Engineer: This site on steroid Delta-isomerase from Gammaproteobacteria mixes exposed hydrophobic side chains with charged ones, so a partner has to cover greasy surface without stranding charges away from water. Our binder is a 68-residue minibinder.

The target sequence is: MSKNPKLAAVEQYIKALTTHDMVAIANLYADDATIEDPVGSDIINGKDAIIRFYEVAFSSGISARLDGAVRICANHAVFPFIVELNPGNGEMRIEVIDQFTFNDDHKVVSMKAFWGEQNITTP

The starting binder is: SLEEELREFIREAKEAGLLPYYEIGKLILILLRRAKKDGADEETIEGLRSFLRRFKREFRRELRRLRQ

Modelled complex:
């Protein structure tokens, strides 16, 4: 039985955040997609700007892992994960929940990341 | 201070219309505020400064490409 394509997309995303796979990021998003990271910030619109955002983020050496089950409902996936970065002397961690909204081609058209200062742990 | 440098970078990125750098700068500001609140050691703070130096370098490189 084939895997749910939304679940596969989330797993590919989490892996891409750790391996810094820009091809996987580009394939994940629709051309007219948006990201809002964190929710409440300005919206980044379009795949070119999204690619630049991840290129800059990846240059800091982040990694990620799932922190619970992926919730799939209608055309959405909502999932908890941990982002880790090491600015030189131990790990900072961010507890994030992302919401993906998919189009009919199984591309992400909207990504919202829920996190803030309360969700950060310093070493 | 690093926070002053970061706010200047954020303003500069916004004025240039380079939204990815503007947003990443704001993300780093959130990380810095939490690190200070937790009393993070000098090496963590210097690591965040190193991230900012790298982002500034990439930002300037991008600006030069756009202005050719």
């Amino acid at each position: 039985m084939s895997k749910n394509p939304k679940l596969a997309a989330v797993e590919q995303y989490i892996k891409a955040l750790t391996t810094h796979d820009m091809v996987a990021i580009a394939n994940l998003y629709a051309d007219d997609a948006t990201i809002e990271d964190p929710v409440g910030s300005d919206i980044i619109n379009g795949k070119d700007a999204i690619i630049r955002f991840y290129e800059v983020a990846f240059s800091s050496g982040i990694s990620a892992r799932l922190d619970g089950a992926v919730r799939i409902c209608a055309n959405h996936a909502v999932f908890p994960f941990i982002v880790e970065l090491n600015p030189g002397n131990g790990e900072m961690r961010i507890e994030v929940i992302d919401q993906f909204t998919f189009n009919d081609d199984h591309k992400v058209v909207s990504m919202k990341a829920f996190w803030g200062e309360q969700n950060i742990t310093t070493p | 201070s690093l926070e002053e440098e970061l706010r200047e970078f954020i303003r500069e990125a916004k004025e240039a219309g380079l939204l990815p750098y503007y947003e990443i700068g704001k993300l780093i500001l959130i990380l810095l505020r939490r690190a200070k609140k937790d009393g993070a050691d000098e090496e963590t703070i210097e690591g965040l400064r190193s991230f900012l130096r790298r982002f500034k370098r990439e930002f300037r490189r991008e600006l030069r490409r756009l202005r050719q």

Analyst: All structures and outcomes here are computed rather than measured, with each effect coming from a comparison of predicted interfaces. Each mutant is made from the running best and judged against it.

Engineer: Binder Gly47, in helix 3, only grazes target Pro87. What does G47F do?

Analyst: Predicted affinity is about the same, so glycine stays. The ring lies against target Leu85, Asn86 and Pro87, and binder Thr44 meets target Met92, but binder Phe51 loses Pro87. The gains and the loss may cancel.

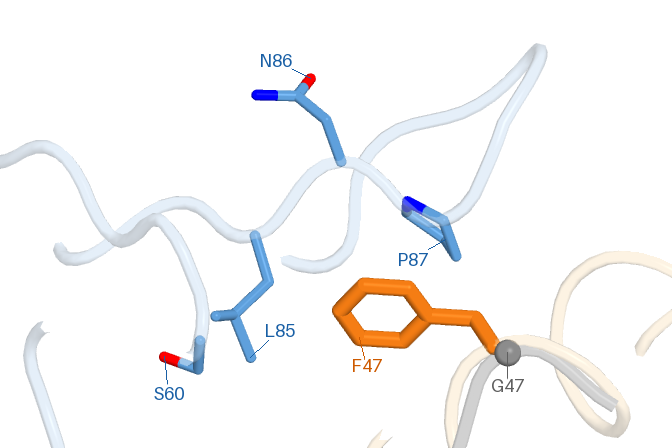
G47F near target Leu85, Asn86 and Pro87, with the old side chain gray, the new one orange and target residues blue. These views use one predicted model apiece and draw its polar contacts as dashes; the text follows the consensus of the predictions, so the two can differ.

Engineer: In the same helix, Glu43 rests against target Asn89. What about E43R?

Analyst: Binding is predicted to hold level, and the substitution is not kept. Arginine adds a hydrogen bond to that asparagine, probably worth little on a loop where water competes for it.

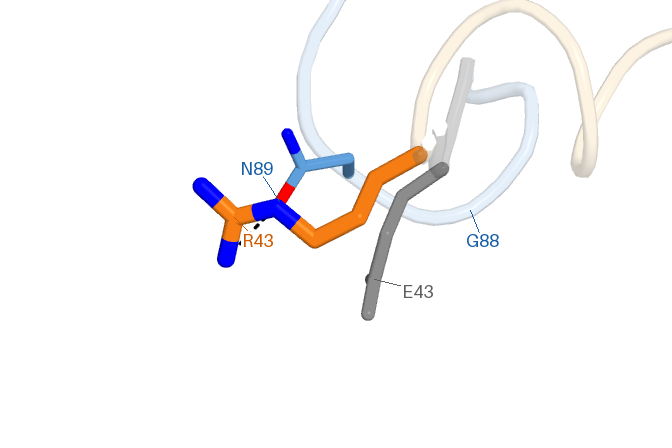
E43R beside target Gly88 and Asn89.

Engineer: Its neighbor Thr44 lightly brushes target Pro87, Asn89, Met92 and Pro123. How does T44F fare?

Analyst: Predicted affinity hardly moves, so threonine remains. Phenylalanine settles against both prolines and the methionine, while binder Ile30 loses target Glu117. Extra bulk beside these loops seems to bring no net benefit.

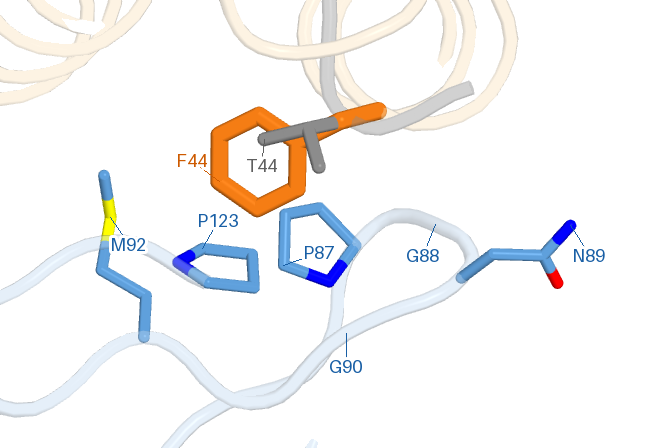
T44F among target Pro87, Asn89, Met92 and Pro123.

Engineer: Arg34, in binder helix 2, lies against target Glu117 and Ile120 and hydrogen-bonds to their backbone. What follows from R34F?

Analyst: This mutant is expected to be a weaker binder and is dropped. It cannot be placed reliably on the target, so its contacts are unknown. A rigid, uncharged ring may be a poor replacement for a flexible cation beside an acidic residue.

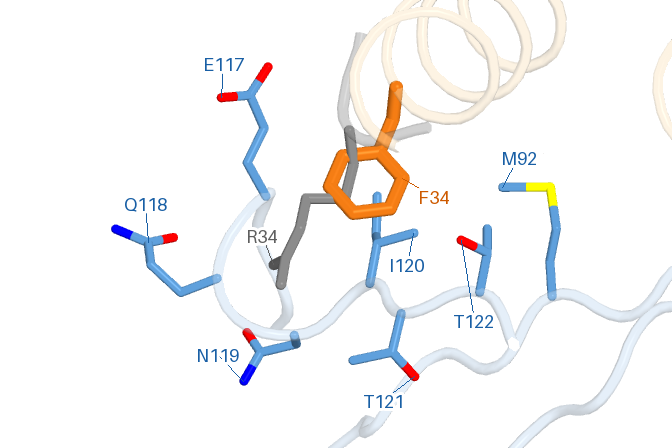
R34F with target Glu117, Ile120 and Thr122.

Engineer: Pro20, also in helix 2, nestles against target Ala49, Arg52 and Phe53. And P20K?

Analyst: Predicted affinity falls, so proline stays. No dependable bound arrangement emerges, but a compact ring plausibly fits this target helix better than a long, charged chain.

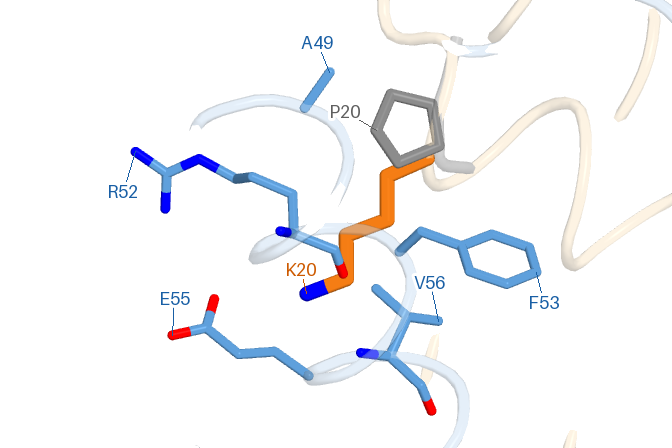
P20K laid onto the earlier design's pose, near target Ala49, Arg52 and Phe53.

Engineer: Phe51, in binder helix 3, contacts target Ser60, Leu85 and Pro87. What happens with F51P?

Analyst: It is predicted to diminish binding and is set aside. The mutant's placement is uncertain. Proline removes the aromatic surface and also lacks the backbone amide hydrogen that a helix uses, so either lost packing or a distorted helix could be responsible.

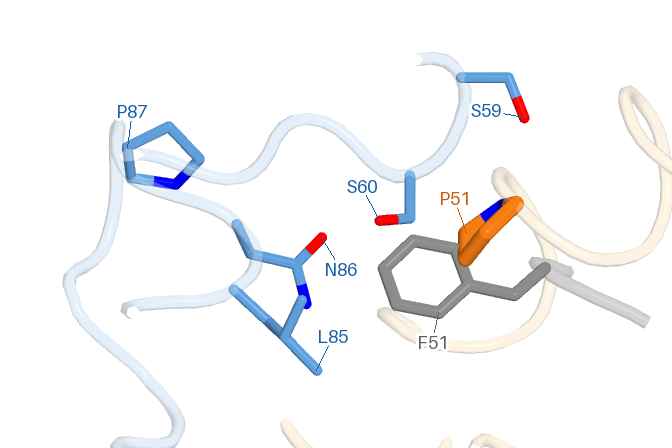
F51P near target Ser60, Leu85 and Pro87.

Engineer: Ile30, in binder helix 2, touches target Trp115 and Glu117. Does I30L matter?

Analyst: Expected binding is essentially unchanged, and isoleucine remains. Leucine keeps the tryptophan contact and loses the glutamate, which forms a salt bridge with binder Lys37. Either aliphatic shape appears adequate.

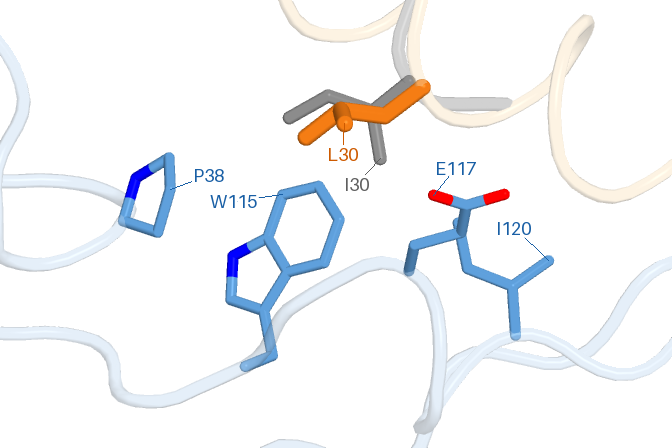
I30L beside target Trp115 and Glu117.

Engineer: Arg54, in binder helix 3, leans on target Ser59 and hydrogen-bonds to its backbone. What does R54K give?

Analyst: Predicted affinity is similar, so the running best stands. Lysine touches the serine without the hydrogen bond, suggesting that this bond contributes little.

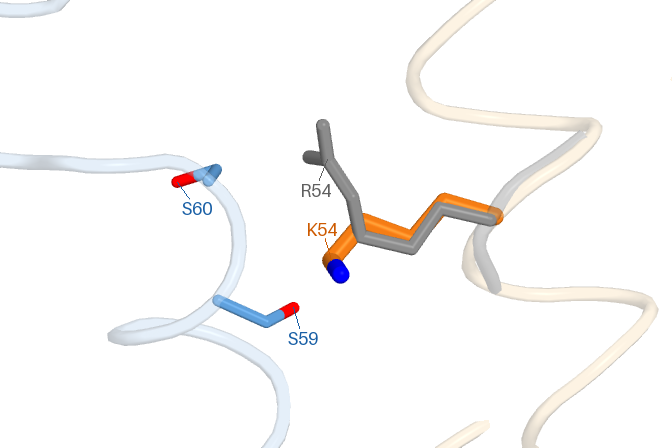
R54K with target Ser59 and Ser60.

Engineer: Farther along that helix, Glu62 forms a salt bridge with target Arg52. How about E62Q?

Analyst: The mutant is expected to be a weaker binder, and glutamate is retained. Glutamine is similar in size but neutral, so lost charge attraction is a reasonable guess, although the modelled complex is too uncertain to confirm it.

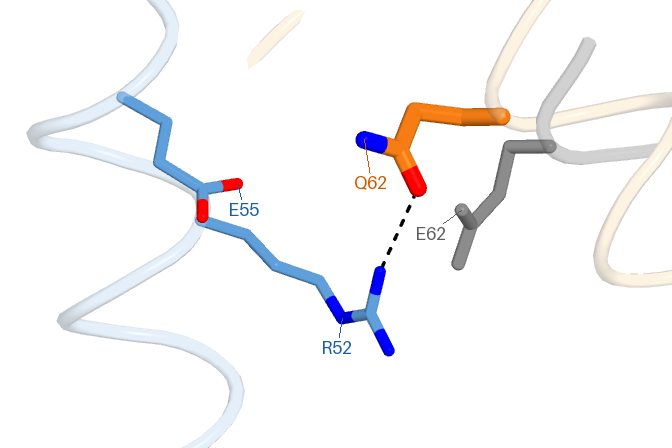
E62Q near target Arg52 and Glu55.

Engineer: Ile24, in binder helix 2, sits against target Phe53, Val56 and Ala57. What comes of I24W?

Analyst: Predicted affinity rises, and this mutant becomes the running best. Tryptophan keeps those partners and hydrogen-bonds to the backbone of target Phe53, while binder Leu19 reaches target Asp42. The indole probably suits this patch by offering both a broad hydrophobic face and a hydrogen-bond donor.

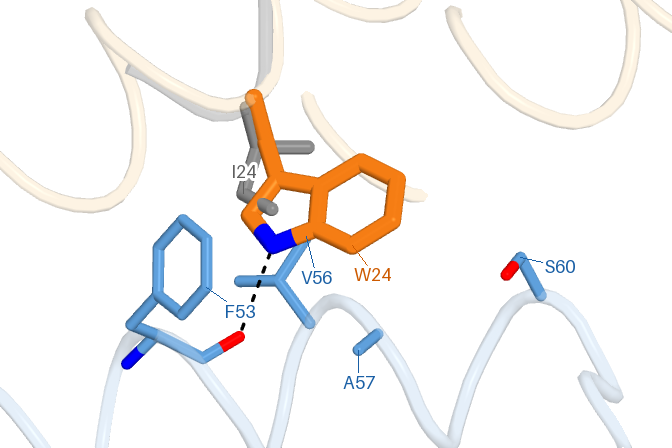
I24W against target Phe53, Val56 and Ala57.

Engineer: Binder Arg34 still contacts target Glu117 and Ile120, with hydrogen bonds to their backbone. What about R34K?

Analyst: It is predicted to boost binding and is carried forward with I24W. Lysine touches both residues without the hydrogen bonds, and binder Lys37 gains a salt bridge to target Glu117. Taken with the phenylalanine result, this suggests that a flexible, positive side chain matters more than those bonds.

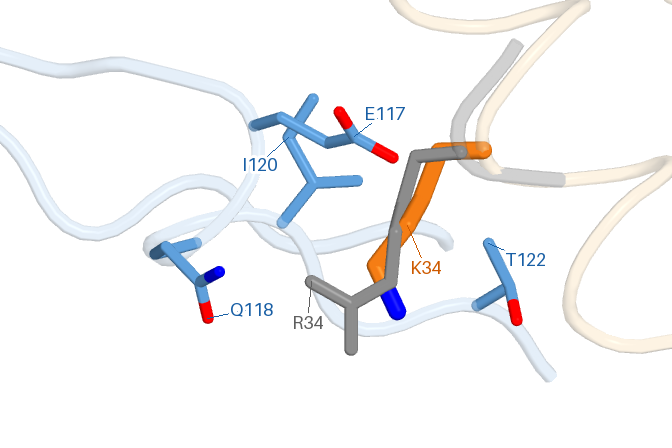
R34K beside target Glu117 and Ile120.

Engineer: In this running best, binder Pro20 still meets target Ala49, Arg52 and Phe53. How does P20K behave here?

Analyst: Predicted affinity falls sharply, and proline stays. Lysine lies along target Arg52 and Val56 and forms a salt bridge with Glu55, but leaves Ala49 and Phe53. Binder Leu19, Tyr21 and Asp38 also lose their packing against target Asp42, Val56 and Thr122, respectively. The new ion pair apparently cannot repay the disturbed fit.

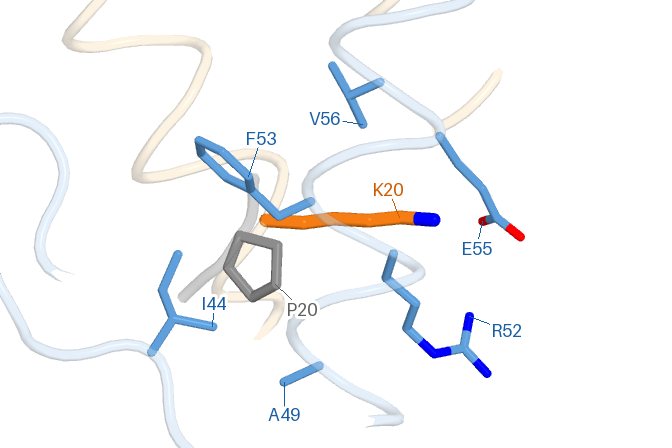
P20K among target Ala49, Arg52, Phe53, Glu55 and Val56.

Engineer: Glu23, in binder helix 2, rests on target Ile44, close to the like charge of target Asp42. What does E23D do?

Analyst: This mutant is expected to be a much weaker binder and is discarded. Aspartate has the same neighbors, so local contacts do not explain the drop. Farther away, binder Asp38 loses its packing with target Thr122, and binder Gly47 loses a backbone hydrogen bond to target Pro87. Aspartate's shorter reach or lower helix propensity might shift how the binder sits.

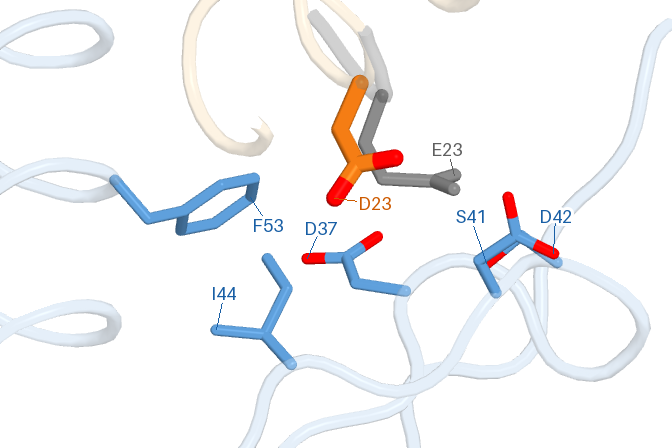
E23D near target Asp42 and Ile44.

Engineer: Glu58, in binder helix 3, has no consistent contact with the target. And E58L?

Analyst: Predicted affinity rises greatly, so the substitution joins the running best. Leucine lies against target Glu55 and Val56, though binder Ile30 loses target Trp115. It likely extends hydrophobic cover over the valine while removing a negative charge near the target's glutamate.

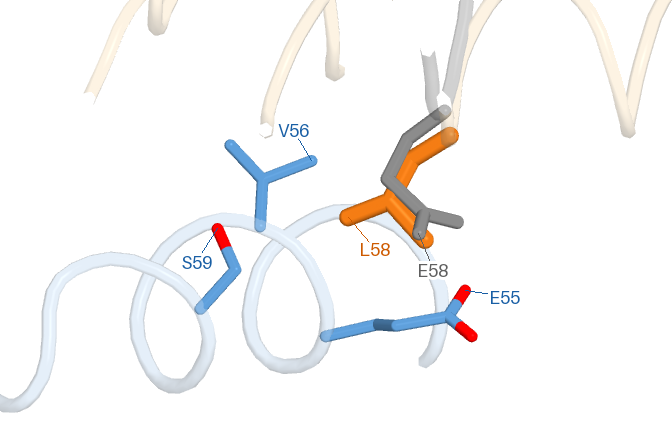
E58L with target Glu55, Val56 and Ser59.

Engineer: Returning to binder Pro20 and its target partners Ala49, Arg52 and Phe53, what is the effect of P20D?

Analyst: It is predicted to diminish binding and is not adopted. Aspartate forms a salt bridge with target Arg52 and touches Ile44 and Ala49, but gives up Phe53. Binder Phe51 trades target Leu85 and Pro87 for Val56, and binder Phe55 loses target Ser60. Since both charges do worse at position 20, proline's nonpolar fit is probably what counts.

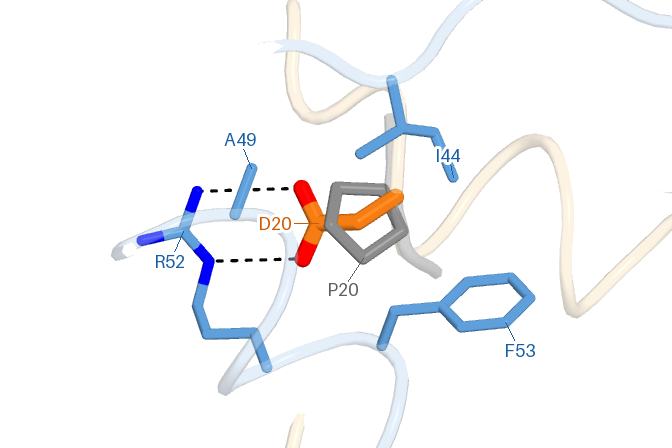
P20D among target Ile44, Ala49, Arg52 and Phe53.

Engineer: Asp38, in binder helix 2, touches target Thr122 and hydrogen-bonds to it. How does D38S compare?

Analyst: Predicted affinity holds steady, and aspartate stays. Serine preserves the hydrogen bond, which may be enough here. Binder Glu23 and Leu27 lose target Ile44 and Phe53, respectively, and binder Lys26 loses its salt bridge to target Asp42, with no evident net cost.

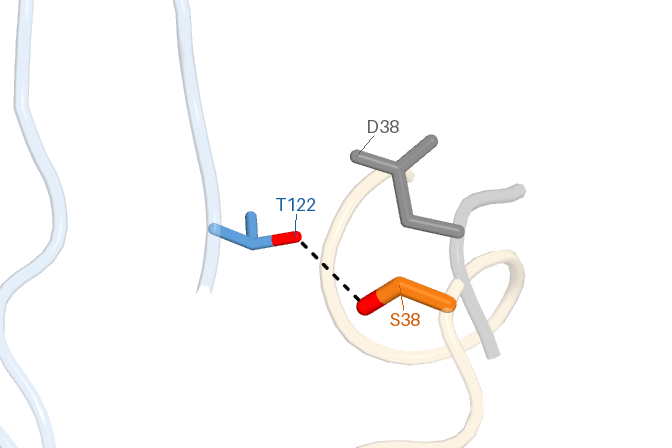
D38S beside target Thr122.

Engineer: Next door, binder Lys37 has its salt bridge to target Glu117. What happens with K37E?

Analyst: Little change in binding is predicted, so lysine remains. The substitution puts two negative charges close together, while binder Glu43 gains a hydrogen bond to target Asn89. Water may screen position 37 enough that its charge matters little.

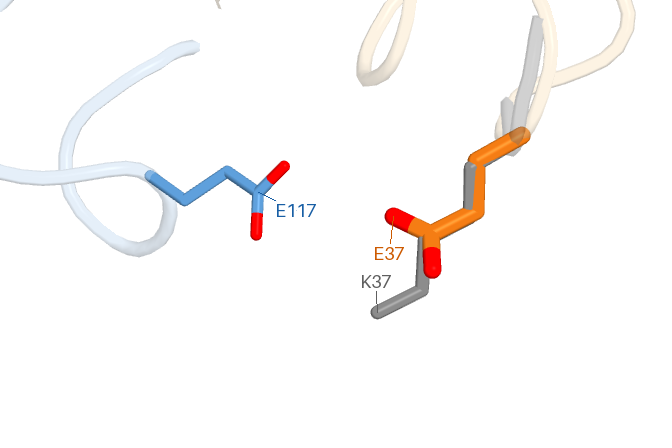
K37E near target Glu117.

Engineer: Phe55, in binder helix 3, presses against target Val56 and Ser60. What does F55A give?

Analyst: The mutant is expected to be a stronger binder and becomes the running best. Alanine only skims target Val56 and Ser59. Binder Phe51 gains target Val56 and loses Leu85, while binder Thr44 gains target Pro123. Removing the ring may relieve crowding and let the helix settle.

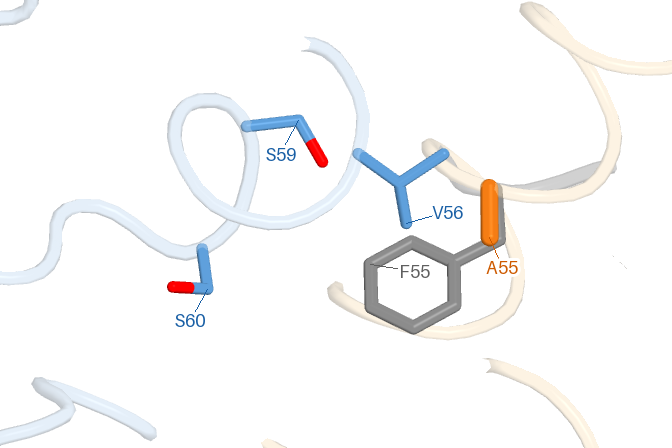
F55A with target Val56, Ser59 and Ser60.

Engineer: Which design ranks highest overall?

Analyst: The one carrying I24W, R34K, F55A and E58L. It is expected to be a much stronger binder than the start, and its interface is predicted with confidence.

Its sequence is: SLEEELREFIREAKEAGLLPYYEWGKLILILLRKAKKDGADEETIEGLRSFLRRAKRLFRRELRRLRQ

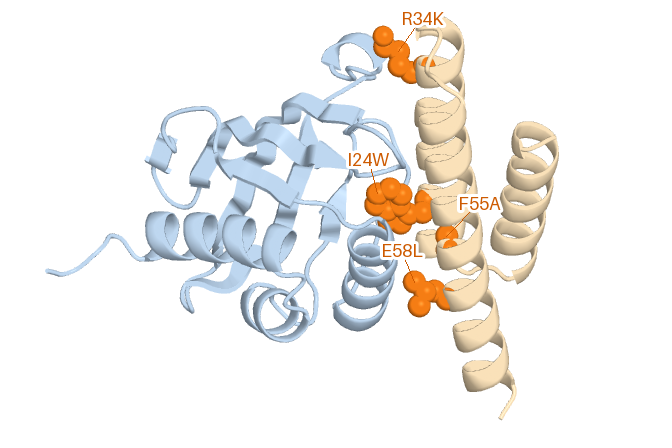
The whole final complex, with the target pale blue, the binder pale orange and side chains that differ from the start as orange spheres.

Engineer: So what does this target want from a binder?

Analyst: The predictions favor well-fitted hydrophobic cover over the target helix bearing Phe53, Val56 and Ala57. On the binder, that means compact proline at 20, tryptophan at 24 and leucine at 58, with small alanine at 55 beside Phe51. Binder Leu27 extends the modelled cover to target Trp115, and binder Leu31 to target Leu85, Met92 and Ile120, though no mutant tests either position.

Among the binder's polar positions, the predictions prefer lysine at 34, glutamate over aspartate at 23, and glutamate over glutamine at 62. The reason at 62 remains uncertain, since in the final design it lies near target Asp48 and lacks the salt bridge to Arg52.

They argue against lysine or aspartate at 20, phenylalanine at 34 and proline at 51. Aromatic bulk at 44 or 47 and charge reversal at 37 or 43 make little predicted difference, so an added contact or salt bridge is not enough on its own to recommend a substitution.